Reshaping a nanobody against a phosphopantetheine-binding protein

A serine that follows an aspartate at the start of a helix is the landmark of this target, a phosphopantetheine-binding protein from Paenibacillaceae. In carrier proteins of this kind, such a serine is the usual attachment point for the phosphopantetheine arm.

The target sequence, possibly one domain of the protein, was: MTIHDKISEIVAMVFRIDPENVKKMSGDELLSTIGMDSINCMEIVVNIEEEFSVTFNDEELLLDNLNTLNKLAQIVEQKTSEHTMS

The starting nanobody was: EVQLVESGGGLVQPGGSLRLSCAASGYTGSPDDTGWYRQAPGKGREFVAAIYIDTPNRYADSVKGRFTISRDNSKNTVYLQMNSLRAEDTAVYYCAAVKRVYNMRVYWGQGTQVTVSS

Predicted complex (target, then binder):
Amino acid sequence: MTIHDKISEIVAMVFRIDPENVKKMSGDELLSTIGMDSINCMEIVVNIEEEFSVTFNDEELLLDNLNTLNKLAQIVEQKTSEHTMS
Amino acid sequence: EVQLVESGGGLVQPGGSLRLSCAASGYTGSPDDTGWYRQAPGKGREFVAAIYIDTPNRYADSVKGRFTISRDNSKNTVYLQMNSLRAEDTAVYYCAAVKRVYNMRVYWGQGTQVTVSS
Repeated sequence: MTIHDKISEIVAMVFRIDPENVKKMSGDELLSTIGMDSINCMEIVVNIEEEFSVTFNDEELLLDNLNTLNKLAQIVEQKTSEHTMS
Repeated sequence: EVQLVESGGGLVQPGGSLRLSCAASGYTGSPDDTGWYRQAPGKGREFVAAIYIDTPNRYADSVKGRFTISRDNSKNTVYLQMNSLRAEDTAVYYCAAVKRVYNMRVYWGQGTQVTVSS
């Protein structure tokens, strides 16, 4: 299962919608269209950190950096291809 | 600069109650959105409850009916009323707050310990 697929499942779980509806979204579509707000965005981040054993830094914890599937996946891809403690 | 300070944690018996406070400073007025999260030993941080400026409050399924989030804007403080506490509610509880005009930056508190044990 790809990073993007796992992120889509996390997003679907947080928003309590069908994972297939999230997987159909363009990766650049704003997650606000399915109900992202500042708090459930942090819920998504917390679940991603646990799933991939990564930690988001303060600069990444801005809603504009987290508001599409592609942006979330890019952060995770960078962190999982590097040591999270570097 | 924004600061959040949690308080109200402590040791309580199962079935008991605690009220947590999240006091915010450095905002002009109250935060727009505030959430409570908790972290049990050896686990990741999980969502508990959220209060929003413009939508209904939200709760994790494990706390619905037992916890109530509220705010007092005159004190810049958000509360989490925890009733019918259970051993599995034992965790460090953190608040997180957003003022939407601050580039949607999320601020965290230092955490307050809640221990539910007989």

All structures and effects on binding described here were computed, and however reasonable they look, none was measured. Residues are numbered sequentially along each chain, without an antibody numbering scheme. Every swap was made in the binder, and each mutant was compared with the parent, the best design up to that point. The starting nanobody had no reliably predicted position on the target.

The first mutant, Asp33Ser + Tyr52Pro + Arg58Asn, scored below the parent. It removed a negative charge from CDR1 and an aromatic ring and a positive charge from CDR2. Neither design could be placed with confidence, so contacts offered no explanation.

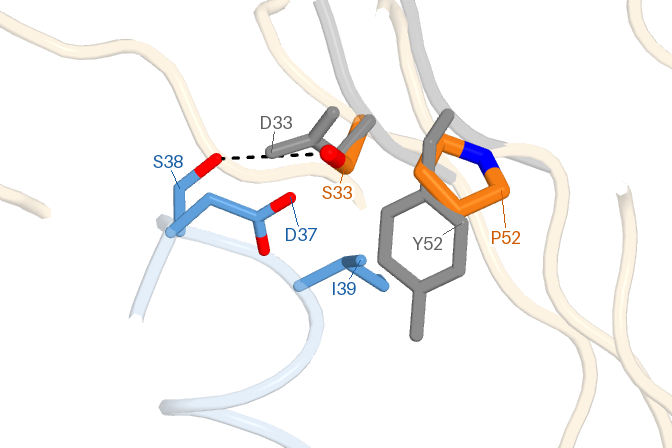
Tyr52Pro and Asp33Ser with target Asp37, Ser38 and Ile39, the old binder laid onto the new pose; old side chains are gray, new ones orange and target residues blue. Throughout, dashed lines are the polar contacts of just the one model drawn; a bond that most other predictions lack is treated as absent in the text.

Arg58Leu + Tyr59Asn also scored below the parent. These neighbouring CDR2 swaps traded a charge for a hydrocarbon side chain and a ring for a small amide. The binder's position remained uncertain.

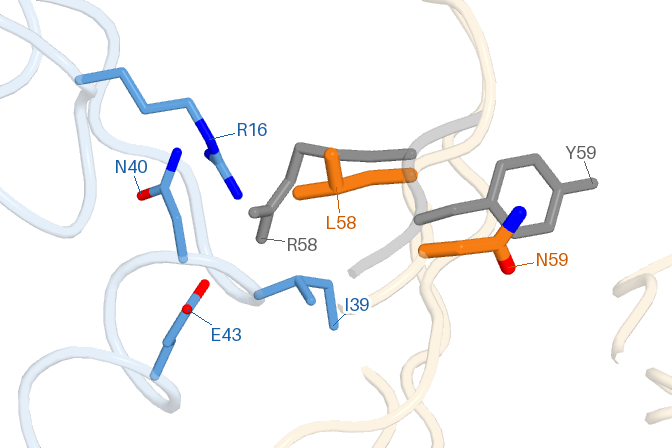
Arg58Leu and Tyr59Asn with target Arg16, Ile39, Asn40 and Glu43.

In CDR3, Val98Pro + Met104Leu gave a score below the parent's. Proline restricts the backbone and removes a hydrogen bond donor, while leucine is a branched substitute for methionine. No dependable interface emerged in which to judge either.

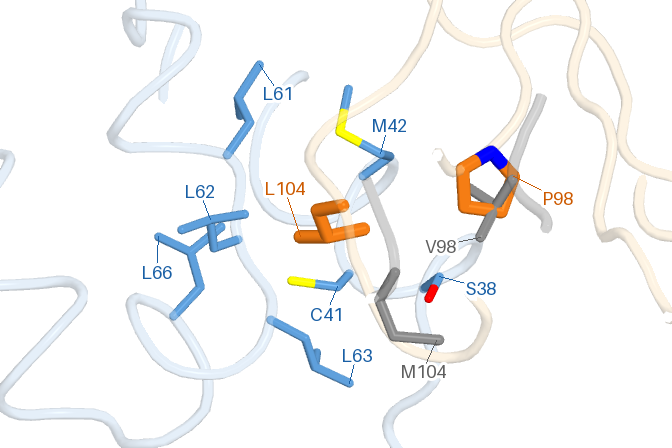
Met104Leu and Val98Pro with target Ser38, Cys41, Met42, Leu61, Leu62, Leu63 and Leu66, the old binder laid onto the new pose.

The mutant Asp33Glu + Gly35Leu + Tyr52Glu scored below the parent. It added hydrophobic bulk to CDR1, lengthened one acid and introduced another. Extra negative charge may have been unwelcome against an acidic target, but there was no trustworthy pose to support that inference.

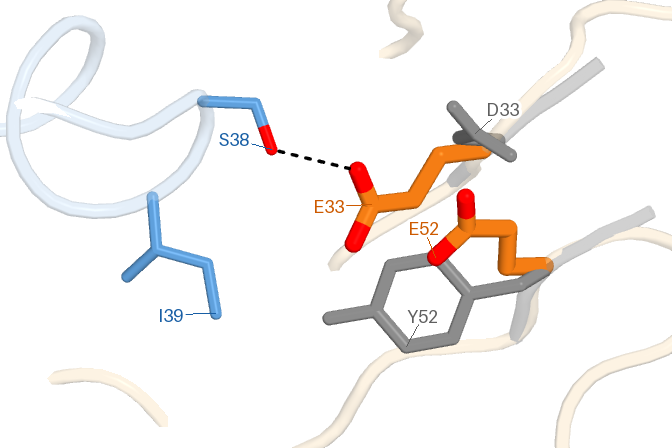
Asp33Glu and Tyr52Glu with target Ser38 and Ile39, the old binder laid onto the new pose.

Asp33Lys + Gly35Ser + Tyr59Thr came out below the parent too. Reversing the charge at position 33, alongside small hydroxyl side chains in CDR1 and CDR2, still left the binder unsettled. A more positive binder was not necessarily a better one.

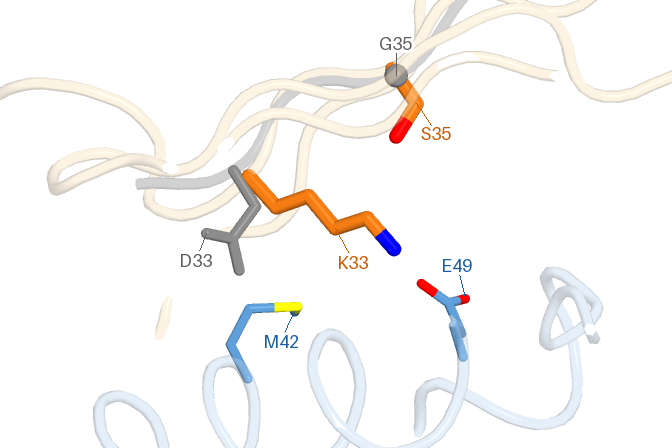
Asp33Lys and Gly35Ser with target Met42 and Glu49, the old binder laid onto the new pose.

With Ala96Tyr + Val98Ile + Val106Leu, the score fell below the parent's. All three swaps enlarged side chains near the ends of CDR3, yet the added bulk produced no well-defined complex.

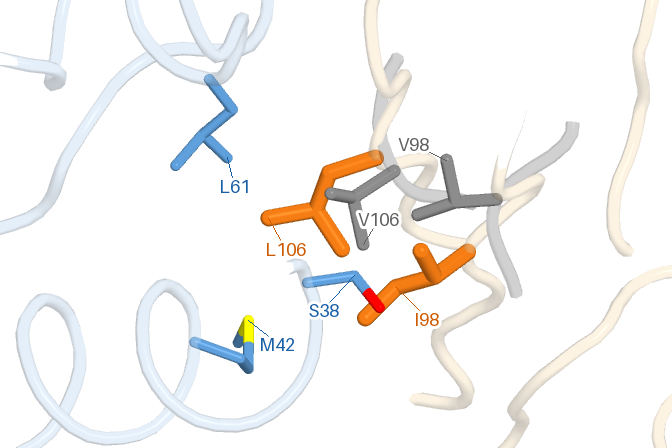
Val106Leu and Val98Ile with target Ser38, Met42 and Leu61.

Gly35Tyr + Ala96Asp scored below the parent. It put a large ring in CDR1 and a charge at the base of CDR3, both in place of very small residues. Once more the placement was too uncertain to show why.

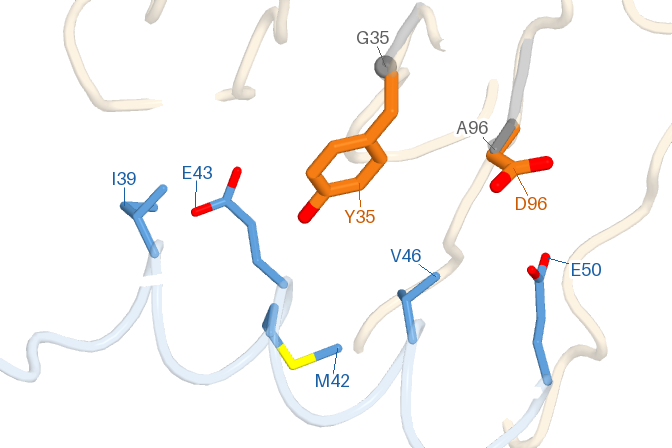
Gly35Tyr and Ala96Asp with target Ile39, Met42, Glu43, Val46 and Glu50, the old binder laid onto the new pose.

The CDR3 mutant Met104Thr + Val106Phe scored above the parent and replaced it. Where there had been no definite interface, binder Phe106 now rested against target Ser38, Cys41, Met42 and Leu61. Its backbone formed a hydrogen bond with that of target Leu61, and the backbone of binder Thr104 did the same with target Leu63.

A broad, nonpolar ring suits this largely hydrophobic patch between a helix and a loop. Threonine, being branched at its beta carbon, favors an extended backbone and may have helped CDR3 line up with the target loop. The swaps arrived together, however, so neither could be credited alone.

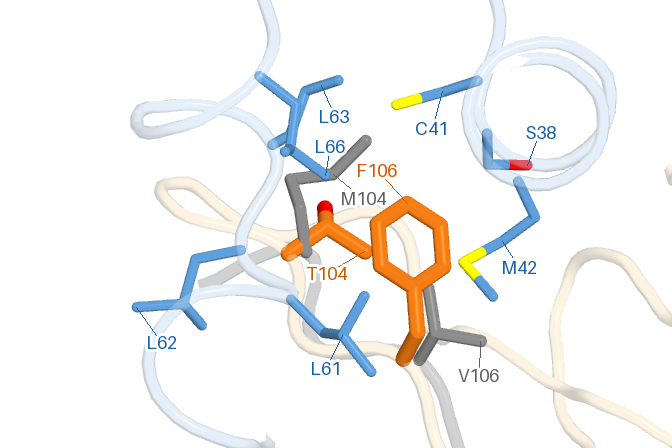
Val106Phe and Met104Thr with target Ser38, Cys41, Met42, Leu61, Leu62, Leu63 and Leu66.

Asp33Ala + Phe106Leu scored far below the new parent. Binder Asp33 had made a hydrogen bond to target Ser38 and lain against Ile39, while Phe106 had covered the patch around target Cys41 and Met42. The mutant could no longer be placed reliably. Alanine has no side chain acceptor, and leucine, though hydrophobic, is smaller than phenylalanine and not flat. Either loss could have mattered.

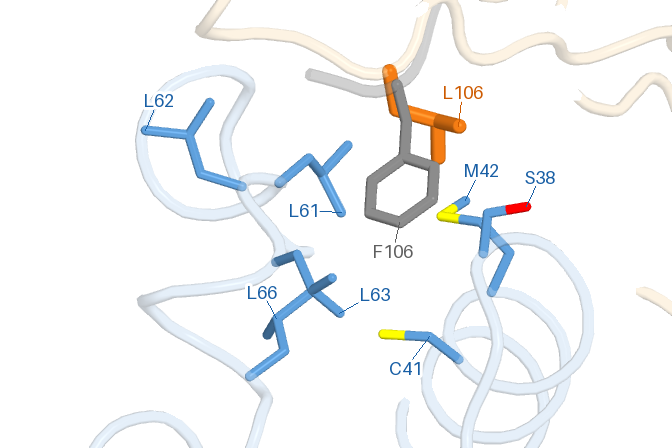
Phe106Leu with target Ser38, Cys41, Met42, Leu61, Leu62, Leu63 and Leu66, the mutant laid onto the earlier design's pose.

Arg58Ser + Val98Asn + Thr104Met likewise fell far below the parent. Binder Arg58 had formed a salt bridge with target Glu43, Val98 had leaned on target Ser38, and Thr104 had paired its backbone with target Leu63. Serine could not supply the charge, and asparagine made a nonpolar contact site polar. Methionine retained the same backbone groups but may have held them differently. The pose became uncertain even with Phe106 present, so that ring was not sufficient by itself.

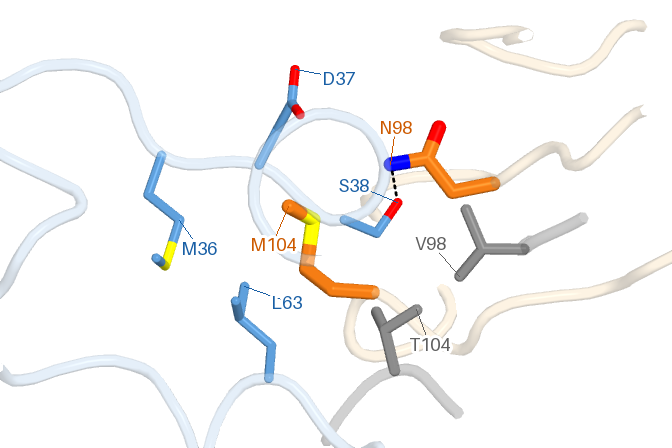
Thr104Met and Val98Asn with target Met36, Asp37, Ser38 and Leu63.

The CDR2 pair Tyr52Lys + Arg58Asn scored below the parent. Binder Tyr52 had hydrogen-bonded to target Asp37 and sat against both Asp37 and Ile39, and Arg58 had paired with target Glu43. Lysine might in principle have reached Asp37, but it offers a poorer surface for isoleucine, and asparagine cannot form a salt bridge. No clear binding arrangement survived.

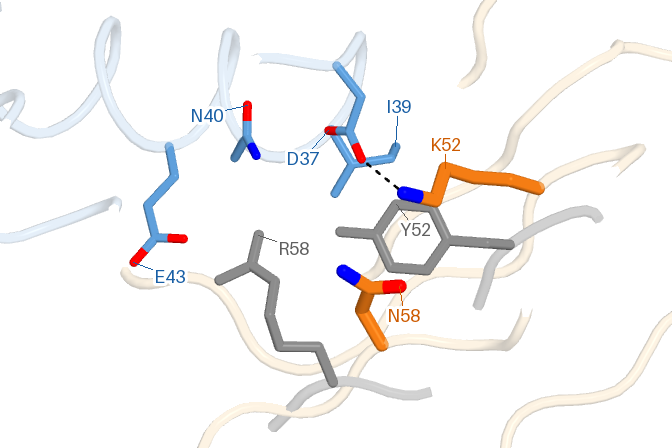
Tyr52Lys and Arg58Asn with target Asp37, Ile39, Asn40 and Glu43.

Asp33Val + Tyr52Phe also ended with a score below the parent's. The swaps kept similar bulk beside target Ile39 but removed the groups that had hydrogen-bonded to target Ser38 and Asp37. The binder lost its defined position, suggesting that at least one of these polar groups had helped to orient it.

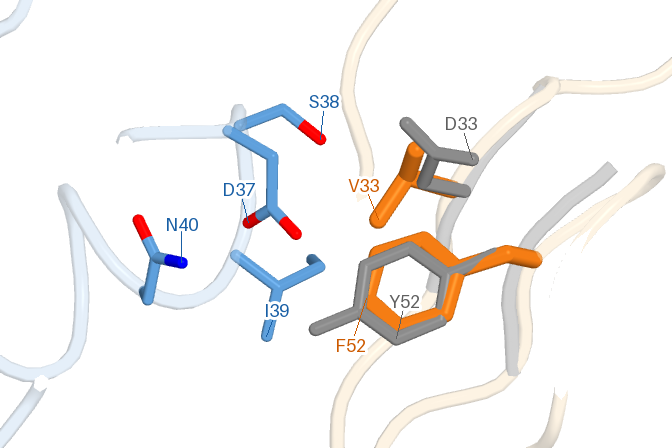
Tyr52Phe and Asp33Val with target Asp37, Ser38, Ile39 and Asn40, the mutant laid onto the earlier design's pose.

Val98Ala + Lys99Val + Asn103Val scored above the parent, and all three CDR3 swaps were carried forward. Binder Ala98 only grazed target Ser38, where valine had sat firmly. Position 99 had no persistent target contact before or after, and Val103 brushed target Leu62 and Asp64 much as asparagine had.

The gains appeared elsewhere. Binder Thr104 settled against target Leu63, Phe106 reached Leu62, and framework Arg45 formed a salt bridge with target Glu49, although binder Asp61 lost one with target Arg16. The swaps may have let the loop seat more closely without themselves adding contacts.

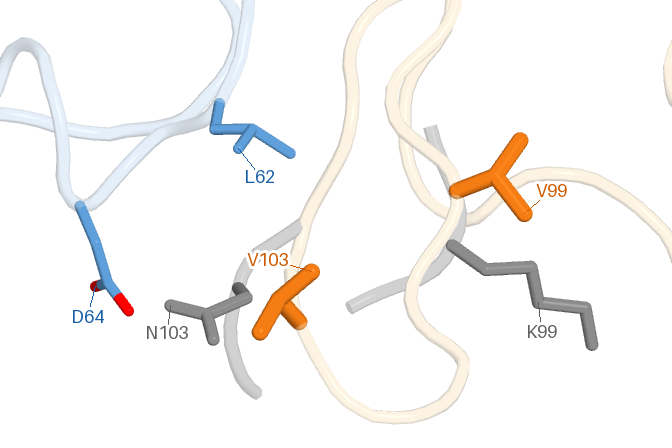
Asn103Val and Lys99Val with target Leu62 and Asp64.

Arg58Val + Arg105Ile scored below this parent. In CDR2, binder Arg58 had been in a mixed setting, paired with target Glu43 but near the like charge of target Arg16. In CDR3, Arg105 had donated a hydrogen bond to the backbone of target Asp58 and lain along Leu62. The mutant had no dependable pose. Branched hydrocarbons lack arginine's reach and donor groups, and those losses probably outweighed any relief from repulsion.

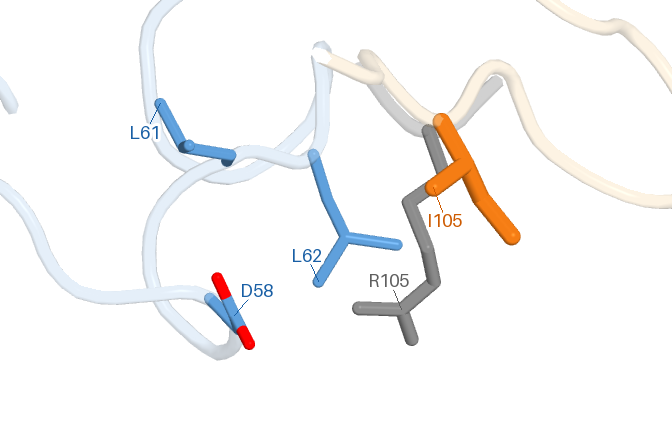
Arg105Ile with target Asp58, Leu61 and Leu62.

Tyr52Leu + Tyr102Gly scored above the parent and took its place. Binder Tyr52 had touched target Asp37 and Ile39, whereas leucine kept only Ile39, a natural nonpolar partner. Position 102 in CDR3 made no lasting target contact as either residue. Binder Arg58 switched its salt bridge from target Glu43 to Asp37, and Asp33 drew against target Ser38, while framework Tyr37 lost a hydrogen bond to the backbone of target Ile39.

Tyrosine was thus dispensable at position 52 in this background. Leucine may have left room for the arginine to move, or glycine may have eased the turn of CDR3.

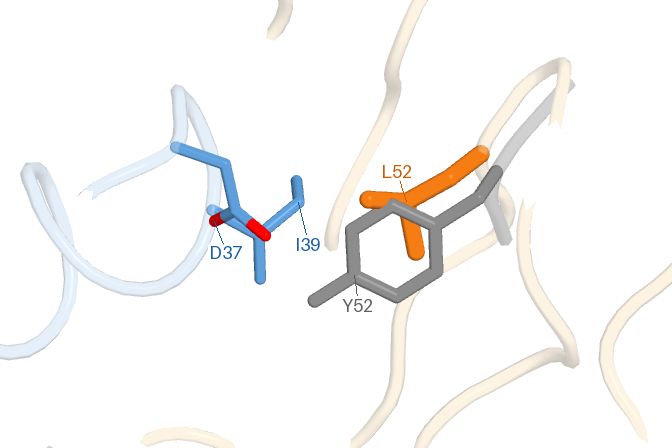
Tyr52Leu with target Asp37 and Ile39.

The mutant Gly35Phe + Thr55Gly scored above the parent and was kept. Binder Gly35 had scarcely reached target Ile39, but phenylalanine spread across Ser38, Ile39 and Met42. Position 55 in CDR2 had no regular target contact either way. Framework Tyr37 now lay against target Glu43 and hydrogen-bonded to it, while binder Asp33 lost its packing against Ser38 and Ile39, and Phe47 its contact with Ile39.

The ring plausibly filled a gap over the helix, although Gly55 may have contributed. Leucine and tyrosine at position 35 had appeared in lower-scoring mutants, but with other swaps and before CDR3 had a foothold, so bulk here may help only in the right setting.

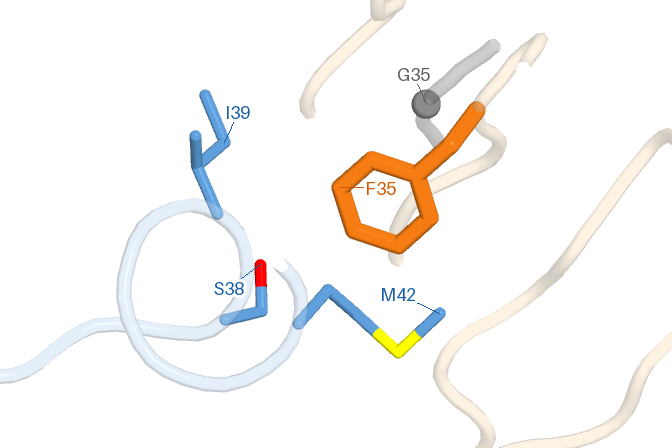
Gly35Phe with target Ser38, Ile39 and Met42.

Gly29Val + Asp32Asn + Val101Arg scored above the parent and was adopted. None of these positions, two in CDR1 and one in CDR3, touched the target consistently before or after, so contacts did not explain the gain. Removing an acid and adding an arginine may have suited the target's overall negative charge.

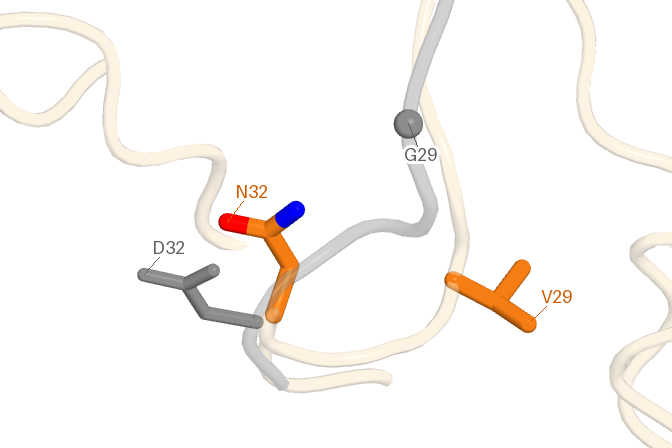
Gly29Val and Asp32Asn, the old binder laid onto the new pose, with no target residue near enough to draw.

This last mutant was the best design overall. It scored far above the starting nanobody and had a confidently predicted interface. It carried Gly29Val + Asp32Asn + Gly35Phe + Tyr52Leu + Thr55Gly + Val98Ala + Lys99Val + Val101Arg + Tyr102Gly + Asn103Val + Met104Thr + Val106Phe.

Its sequence was: EVQLVESGGGLVQPGGSLRLSCAASGYTVSPNDTFWYRQAPGKGREFVAAILIDGPNRYADSVKGRFTISRDNSKNTVYLQMNSLRAEDTAVYYCAAAVRRGVTRFYWGQGTQVTVSS

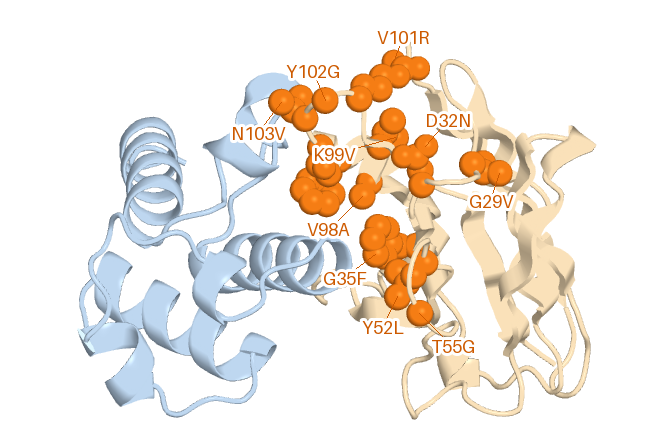
The whole final complex, with the target pale blue, the binder pale orange and side chains that differ from the start as orange spheres.

The predictions favored aromatic cover for the target's hydrophobic face. Binder Phe106 contacted target Ser38, Cys41, Met42, Leu61, Leu63 and Leu66, and Phe35 covered Ser38, Ile39 and Met42. The framework extended this surface, with Tyr37 and Trp108 against target Met42 and Val46, and Phe47 back against Ile39. They also favored a CDR3 able to pair its backbone with target Leu61 and Leu63, with threonine at 104, and with Val103 and Arg105 alongside target Leu62.

Around this core, the modelled interface relied on well-placed polar groups: binder Asp33 for target Ser38, Tyr37 for Glu43, Arg45 for Glu49, and Arg105 for the backbone of target Asp58. Binder Arg58 ended against target Ile39 without a salt bridge, yet every mutant replacing it scored below its parent, as did every mutant replacing Asp33. Since swaps were always combined, the cautions are provisional. The predictions argued against exchanging those two residues or Arg105, against shrinking Phe106 or restoring methionine at 104, and against adding bulk or charge without a matching partner on the target.